# Mutating a minibinder against a DUF86 domain-containing protein

The target is a DUF86 domain-containing protein from the Bacteroidota/Chlorobiota group.

Target sequence: MSKRKPDVYLQDILESIKHIQTFLDGVSENEFYKNVEKQDAVLRRLEIIGEAVKHLPEEIRENHPDIPWRQIAGIRDIIIHEYFGVTLEMIWVVTTEDILDLKTKVEELIKSNH

Starting binder sequence: SARKERRLRLLRAVRAEFAKFADGDADARRQVRTAERAIELVSRNDDDGLAEVNEAFMEFTFEGLIILNRLKAQQ

The predicted pose of the binder on its target:
């Protein structure tokens, strides 16, 4: 996937969110804390989201300041080899609750760019 | 609400983690202040769909985790 229209990167973000939802479907919070493979899969998708954000045109980011683009782009730099309990709990909350808001906002962005 | 209370507990826990580094690290001191501001925002607002509260929590979570992970690795 090379540099293309912004829609390509927005679709990458949307797909990654959907994958996170699939990975966590039917997974309890306690199961997530004990399952390093699920943790790594979620973090990998978050990294893909961050990379896609870095490729978005600055205009899109400036026109939608309600999305924390800079912080999302920084996700790629997270290397969590020794998770603290609060760290995993924050990841759980974001990926099961707040990411839905991001998904909605990205869906609206895709519609408005047509 | 339980969602609001959970977010407050998490913000306070992360603030406490940053406080451990605050005497020796300006980034940690700044994150303590950032966490305090996020706590104030969440505390004052109803968590029933206030988009600004949700956005602030997500923004702090991503930035805070990045910095905390770096600080812990330096120990």
């Amino acid at each position: 996937m090379s540099k293309r229209k912004p829609d390509v990167y927005l679709q990458d973000i949307l797909e990654s969110i959907k994958h996170i939802q699939t990975f966590l479907d039917g997974v309890s919070e306690n199961e997530f804390y004990k399952n390093v493979e699920k943790q790594d899969a979620v973090l990998r998708r978050l990294e893909i989201i961050g990379e896609a954000v870095k490729h978005l045109p600055e205009e899109i980011r400036e026109n939608h300041p309600d999305i924390p683009w800079r912080q999302i782009a920084g996700i790629r730099d997270i290397i969590i080899h020794e998770y603290f309990g609060v760290t995993l709990e924050m990841i759980w909350v974001v990926t099961t609750e707040d990411i839905l808001d991001l998904k909605t906002k990205v869906e609206e962005l895709i519609k408005s760019n047509h | 609400s339980a969602r609001k209370e959970r977010r407050l507990r998490l913000l306070r826990a992360v603030r406490a983690e940053f406080a451990k580094f605050a005497d020796g690290d300006a980034d940690a001191r700044r994150q303590v202040r950032t966490a305090e501001r996020a706590i104030e925002l969440v505390s004052r607002n109803d968590d029933d769909g206030l988009a600004e509260v949700n956005e602030a929590f997500m923004e702090f979570t991503f930035e805070g985790l990045i910095i905390l992970n770096r600080l812990k690795a330096q120990q």

All structures and outcomes here are computed predictions, and none has been confirmed by experiment.

## Helix 3 along target P68, Q71 and M90

Step 1 combined the binder mutations R9H and E59L, and the pair was disfavored by the calculation. On helix 1, R9 had formed a salt bridge with target E89, whereas histidine made no steady contact. On helix 3, E59 had rested against target P68 and Q71 and hydrogen-bonded to the latter; leucine kept only the packing on Q71. Either lost polar interaction could have been responsible.

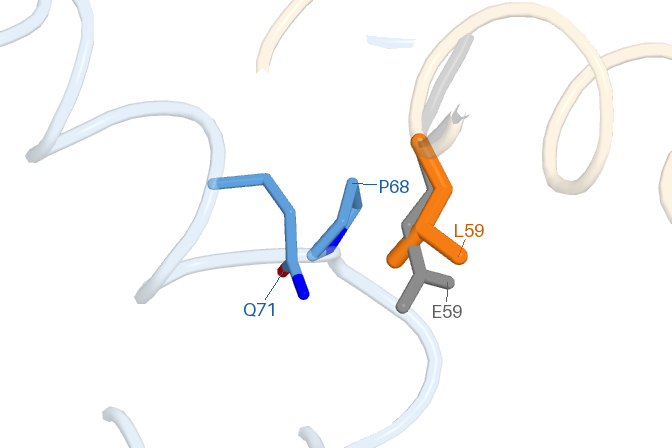
E59L near target P68 and Q71, with the old side chain in gray, the new one in orange and target residues in blue. Each close-up shows one of several predicted models, with close polar atoms joined by dashes; the text follows the consensus of the predictions, so the two can differ.

Step 2, T61L, scored below the starting design. Leucine touched target M90 and V94 just as threonine had, but binder V14 lost target V86 and binder F60 lost M90. The larger side chain may have disturbed its neighbors without reaching any new surface.

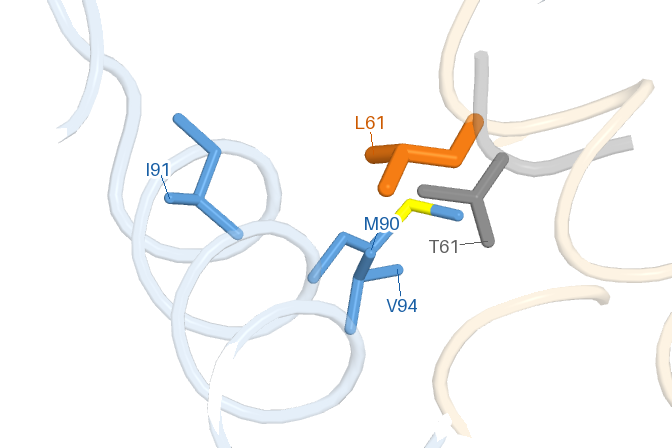
T61L with target M90, I91 and V94.

In step 3, E59R was predicted to be beneficial and became part of the best design so far. Arginine retained the packing on target P68 and Q71, though not the hydrogen bond. Binder N54 gained a hydrogen bond to target D101, and binder F57 and M58 reached target V94 and P68, respectively. A positive charge may suit the neighborhood of target D66 better than a negative one, although no salt bridge formed there.

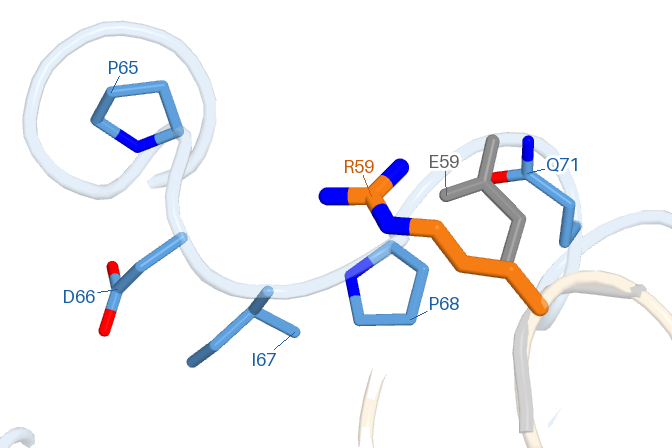
E59R beside target D66, P68 and Q71.

Step 4, R59W, brought a predicted loss, so arginine stayed. Tryptophan touched target Q71 but not P68, and the hydrogen bond from binder N54 to target D101 disappeared. A rigid ring seemed less able than a flexible chain to lie along this edge.

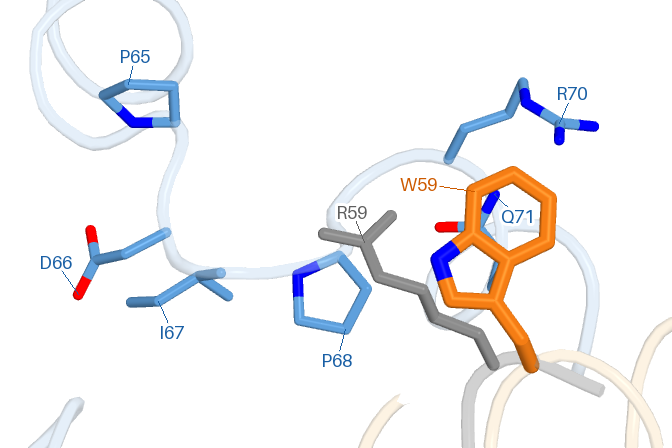
R59W beside target P68, R70 and Q71.

E63Y, in step 5, was also disfavored. Binder E63 had formed a salt bridge with target R70, which tyrosine exchanged for packing on Q71. Binder F60 and L65 also lost target M90 and I91, respectively, suggesting that the ring unsettled the helix's fit.

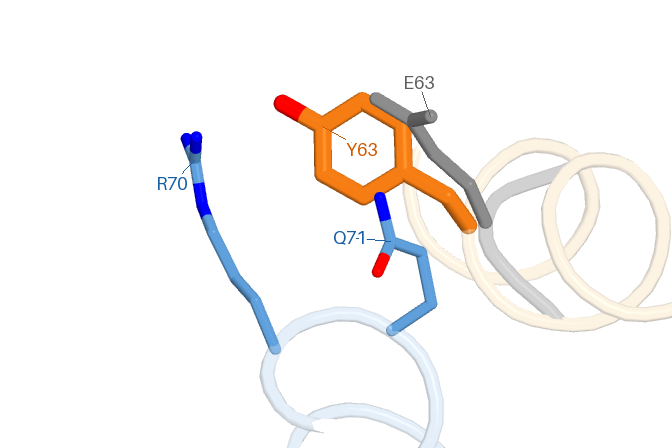
E63Y with target R70 and Q71.

## Helix 3 and the target's nonpolar surface

Step 6, F62I, was predicted to be deleterious. The phenylalanine had nestled among target L46, Q71, I72, I75 and V94, while isoleucine held no steady contact. Being hydrophobic was evidently not enough: the pocket probably needed the reach and breadth of the ring.

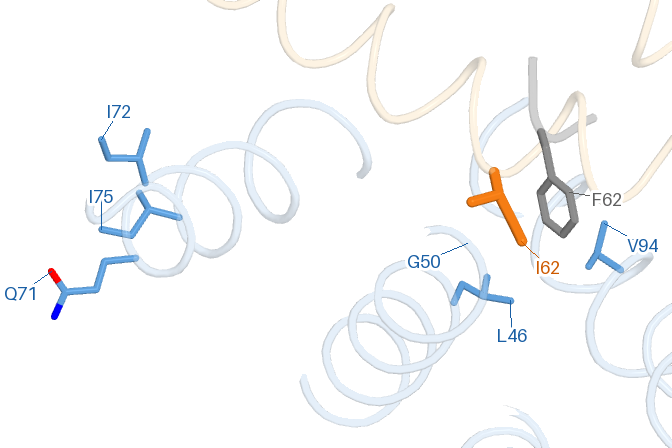
F62I amid target L46, Q71, I72, I75 and V94.

L65E gave a large predicted loss in step 7. Leucine had lain against target T87 and I91, and with glutamate the binder could not be placed reliably. Burying a charge on a largely nonpolar patch is costly, which is a likely explanation, though there were no dependable new contacts to confirm it.

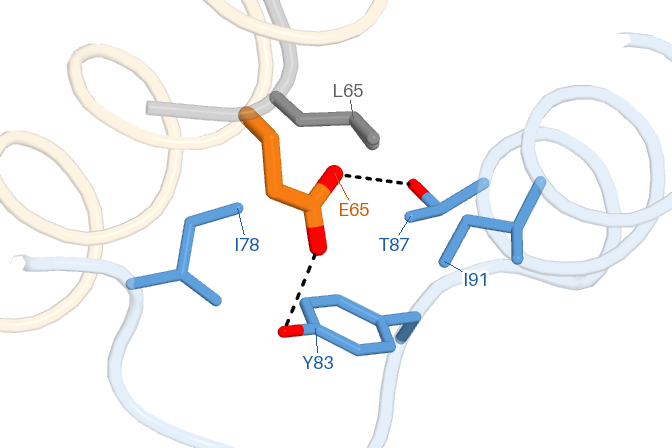
L65E near target I78, T87 and I91.

Step 8 paired R9H with E63I and scored far below the best design so far. The original residues had formed salt bridges, binder R9 with target E89 and binder E63 with target R70. Both charges were removed, and the modelled arrangement became too uncertain to read. The loss could not be assigned to either mutation.

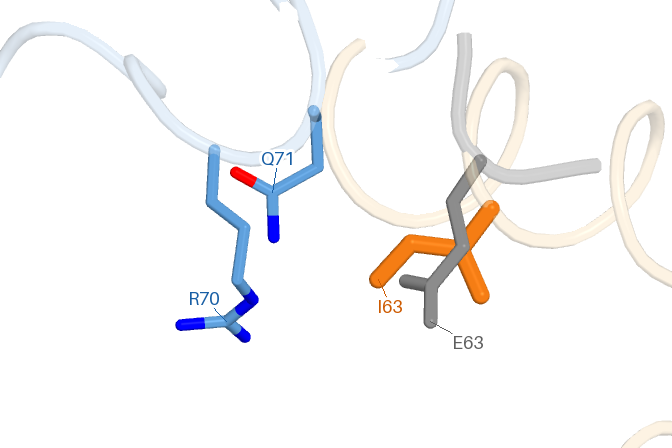
E63I with target R70 and Q71.

In step 9, F60M was predicted to be neutral and was not kept. Phenylalanine had packed against target M90, which methionine only grazed. That weakening such a contact made little difference suggested that binder F60 mattered less than F62.

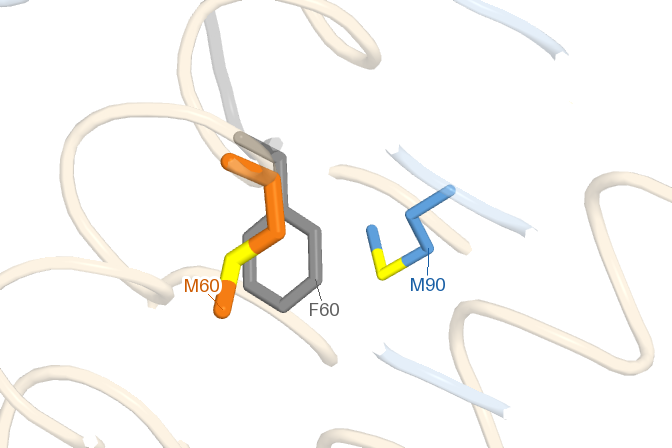
F60M beside target M90.

## Around the target loop from D77 to F84

Step 10, N69Q, was favored by the calculation and carried forward. Asparagine had rested on target I79. Glutamine hydrogen-bonded to the backbone of target D77 and I79, and also to Y83. Its extra methylene probably brought the amide within reach of these polar groups.

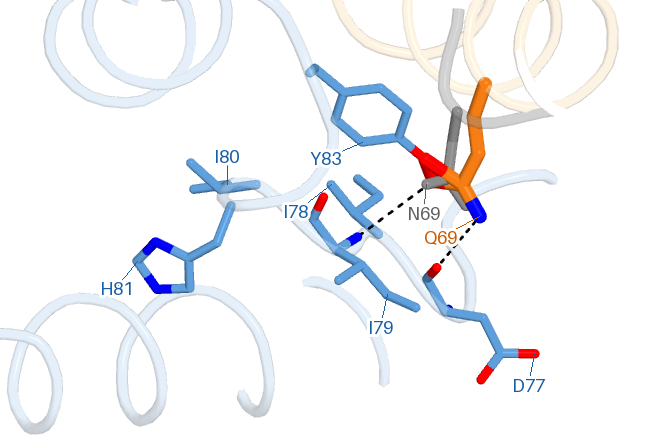
N69Q with target D77, I79, H81 and Y83.

R33P, in step 11, scored about level with the best design so far and was set aside. This position on binder helix 2 made no steady target contact as either arginine or proline. Binder K72 lost its contact with target F84, with no evident cost.

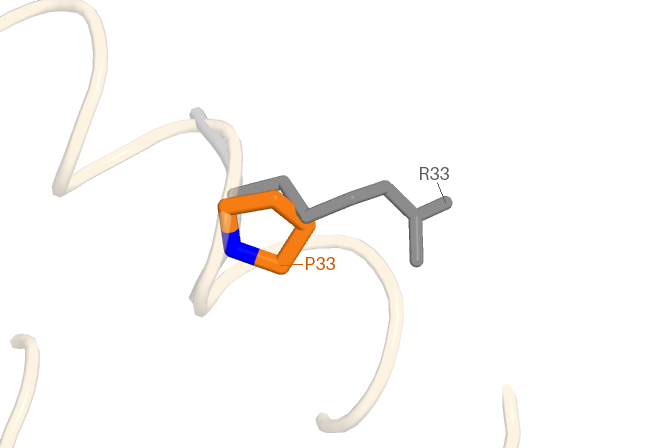
R33P, with no target residue close enough to be drawn.

Step 12 introduced E63Y on the design that now carried Q69, and the predicted loss was large. Glutamate had both paired with target R70 and touched Q71; tyrosine kept only the latter contact. Binder M58 lost target V94, and binder L65 moved from target I91 to M90. As in step 5, the disturbance extended beyond the mutated position.

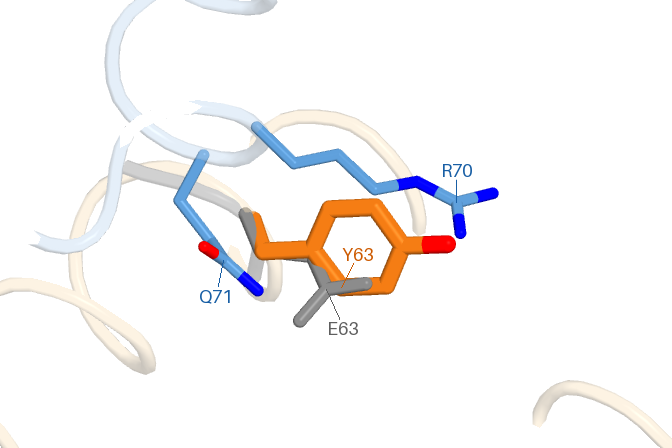
E63Y beside target R70 and Q71.

## Helix 1 and the surface around target M90

In step 13, V14L was strongly disfavored. Both valine and leucine touched target M90, but the mutation cost binder F60 its contact with M90, binder F62 its contact with target L46, and binder N54 its hydrogen bond to target D101. Extra bulk on helix 1 may have displaced helix 3, although the local contacts did not explain the size of the loss.

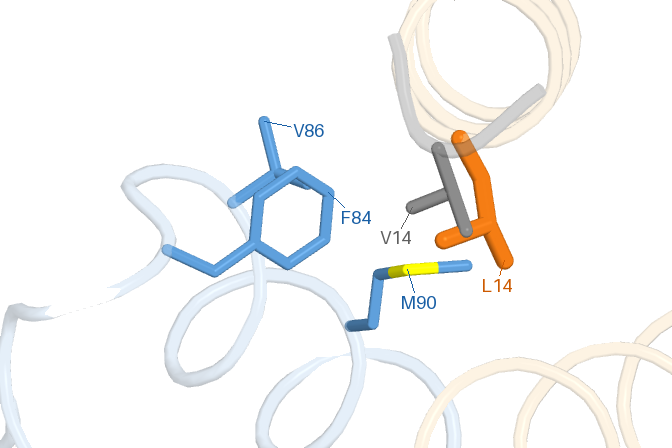
V14L with target F84, V86 and M90.

Step 14, E17Q, made no appreciable predicted difference, and glutamate was retained. Both side chains lay against target F84, so this contact did not appear to depend on charge.

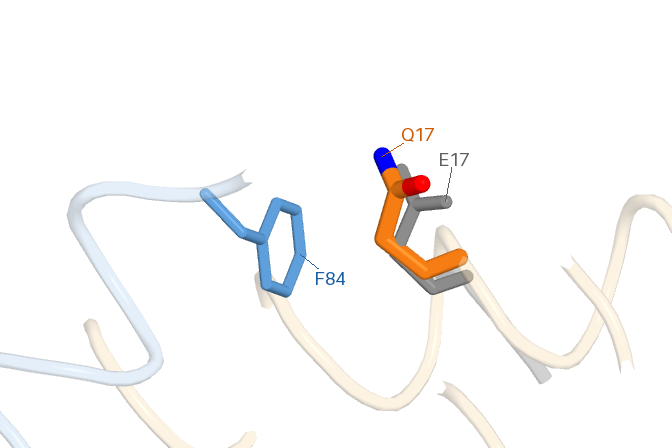
E17Q beside target F84.

G64S yielded a predicted gain in step 15 and was kept. Glycine had made no steady contact, and serine only brushed target M90, but the binder settled into a shifted position. Binder R3 gained a salt bridge with target D101, binder R6 switched from target E29 and E89 to E97, and binder L10 reached target V93. The benefit may have come from this repositioning, or from replacing a flexible glycine within a helix.

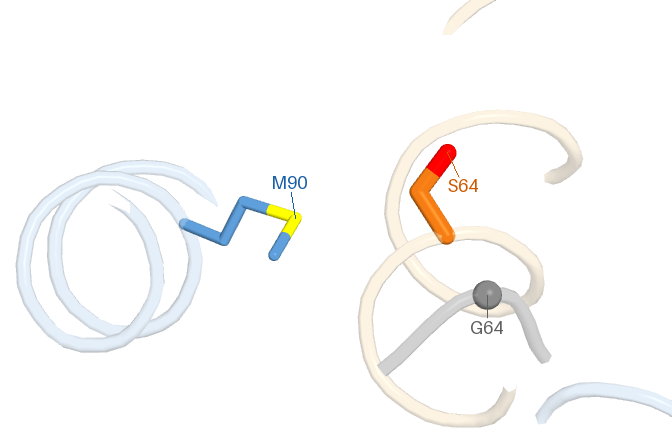
G64S beside target M90.

## Charged residues around the rim

Step 16 combined A13R and E63K, which together scored above the best design so far and were both adopted. Alanine had scarcely reached target V86 and E89; arginine packed against both and formed a salt bridge with E89. Binder E63 had by then been hydrogen-bonding to target Q71, with no bridge to R70, and lysine kept only the packing on Q71. Binder R6 returned to target E29 and E89. The new salt bridge at position 13 was a plausible contributor, but neither mutation was tested alone.

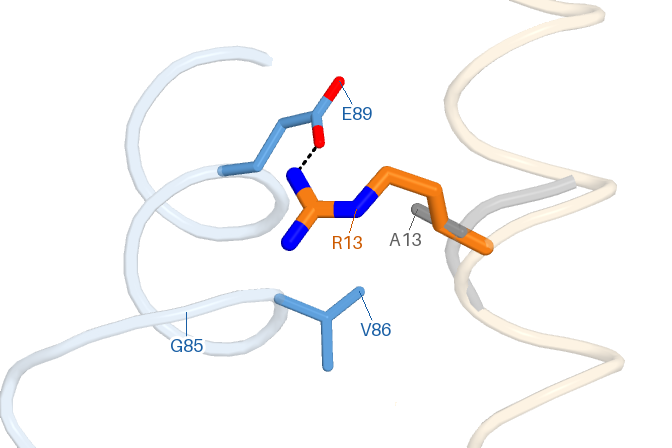
A13R with target G85, V86 and E89.

In step 17, R59K was predicted to be neutral, and arginine remained. Arginine had touched target P68 and hydrogen-bonded to the backbone of P65. Lysine gave up that bond and packed on P68 and Q71. A long, flexible, positive side chain therefore seemed to matter more than the particular hydrogen bond.

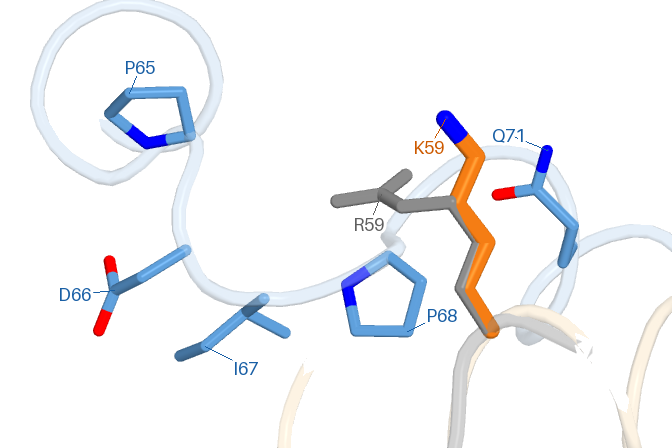
R59K near target P65, D66, P68 and Q71.

Step 18, R13F with R59F, was predicted to be strongly deleterious. At position 13, phenylalanine touched target Y83 and V86 but lost the salt bridge with E89. At position 59, it traded target P65 and P68 for Q71. The binder shifted, and its R3 and R7 both left target D101. The result echoed that of R59W, though the effects of the two rings could not be separated.

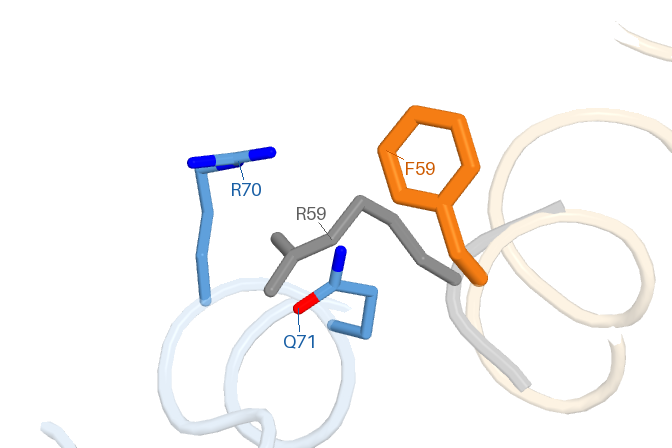
R59F near target R70 and Q71, with the old binder laid onto the new pose.

R6K and E55P, in step 19, together scored far below the best design so far. Lysine kept arginine's salt bridge with target E29 but exchanged E89 for E97. Binder E55 had paired with target K105 despite lying near the like-charged D66, whereas proline only skimmed D66 and D101. Binder R3 and R7 again lost their bridges to target D101. Proline may also have distorted helix 3, but its share of the loss was not isolated.

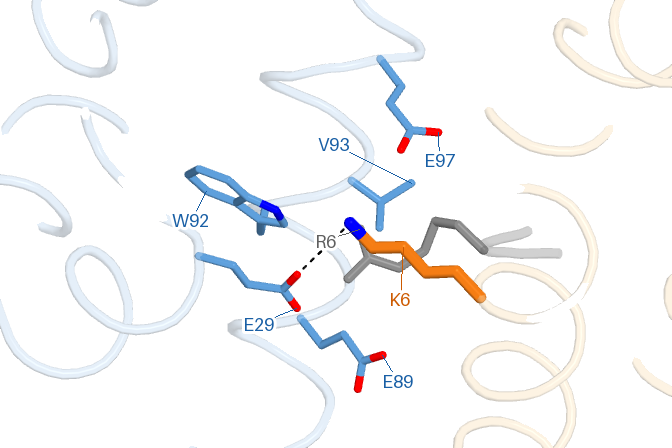
R6K among target E29, E89, V93 and E97.

## The resulting interface

The best design overall came from step 16 and carried A13R, E59R, E63K, G64S and N69Q. It scored far above the starting design, and its interface was predicted with confidence.

Final binder sequence: SARKERRLRLLRRVRAEFAKFADGDADARRQVRTAERAIELVSRNDDDGLAEVNEAFMRFTFKSLIILQRLKAQQ

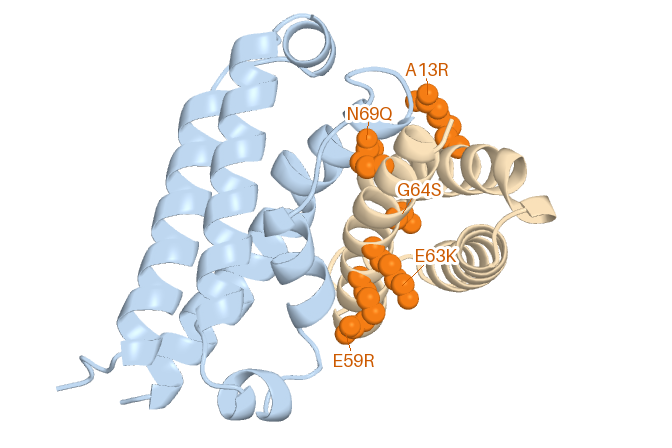
The final complex, with the target in pale blue, the binder in pale orange and side chains that differ from the start as orange spheres.

For this target, the predictions favored a closely fitted nonpolar center on binder helix 3: phenylalanine at 62 against target I72, I75 and V94, and leucine at 65 against I78, M90 and I91. Beside it, they preferred the compact V14 and T61 to leucine, and serine to glycine at 64. Glutamine at 69 suited the target loop, ending with hydrogen bonds to the backbone of target H81 and to T87.

Around the rim, the favored design set binder R3, R6, R7 and R13 against target E29, E89, E97 and D101, and binder E55 against target K105, although these pairings were not tested singly. Position 59 did best with arginine or lysine, and position 63 accepted lysine alongside A13R. Binder positions 17, 33 and 60 tolerated the substitutions tried.

The calculations argued against a negative charge at 65, isoleucine at 62, added bulk at 14 or 61, and tryptophan at 59 or tyrosine at 63. Every combination that replaced a charged rim residue with a nonpolar one was also disfavored.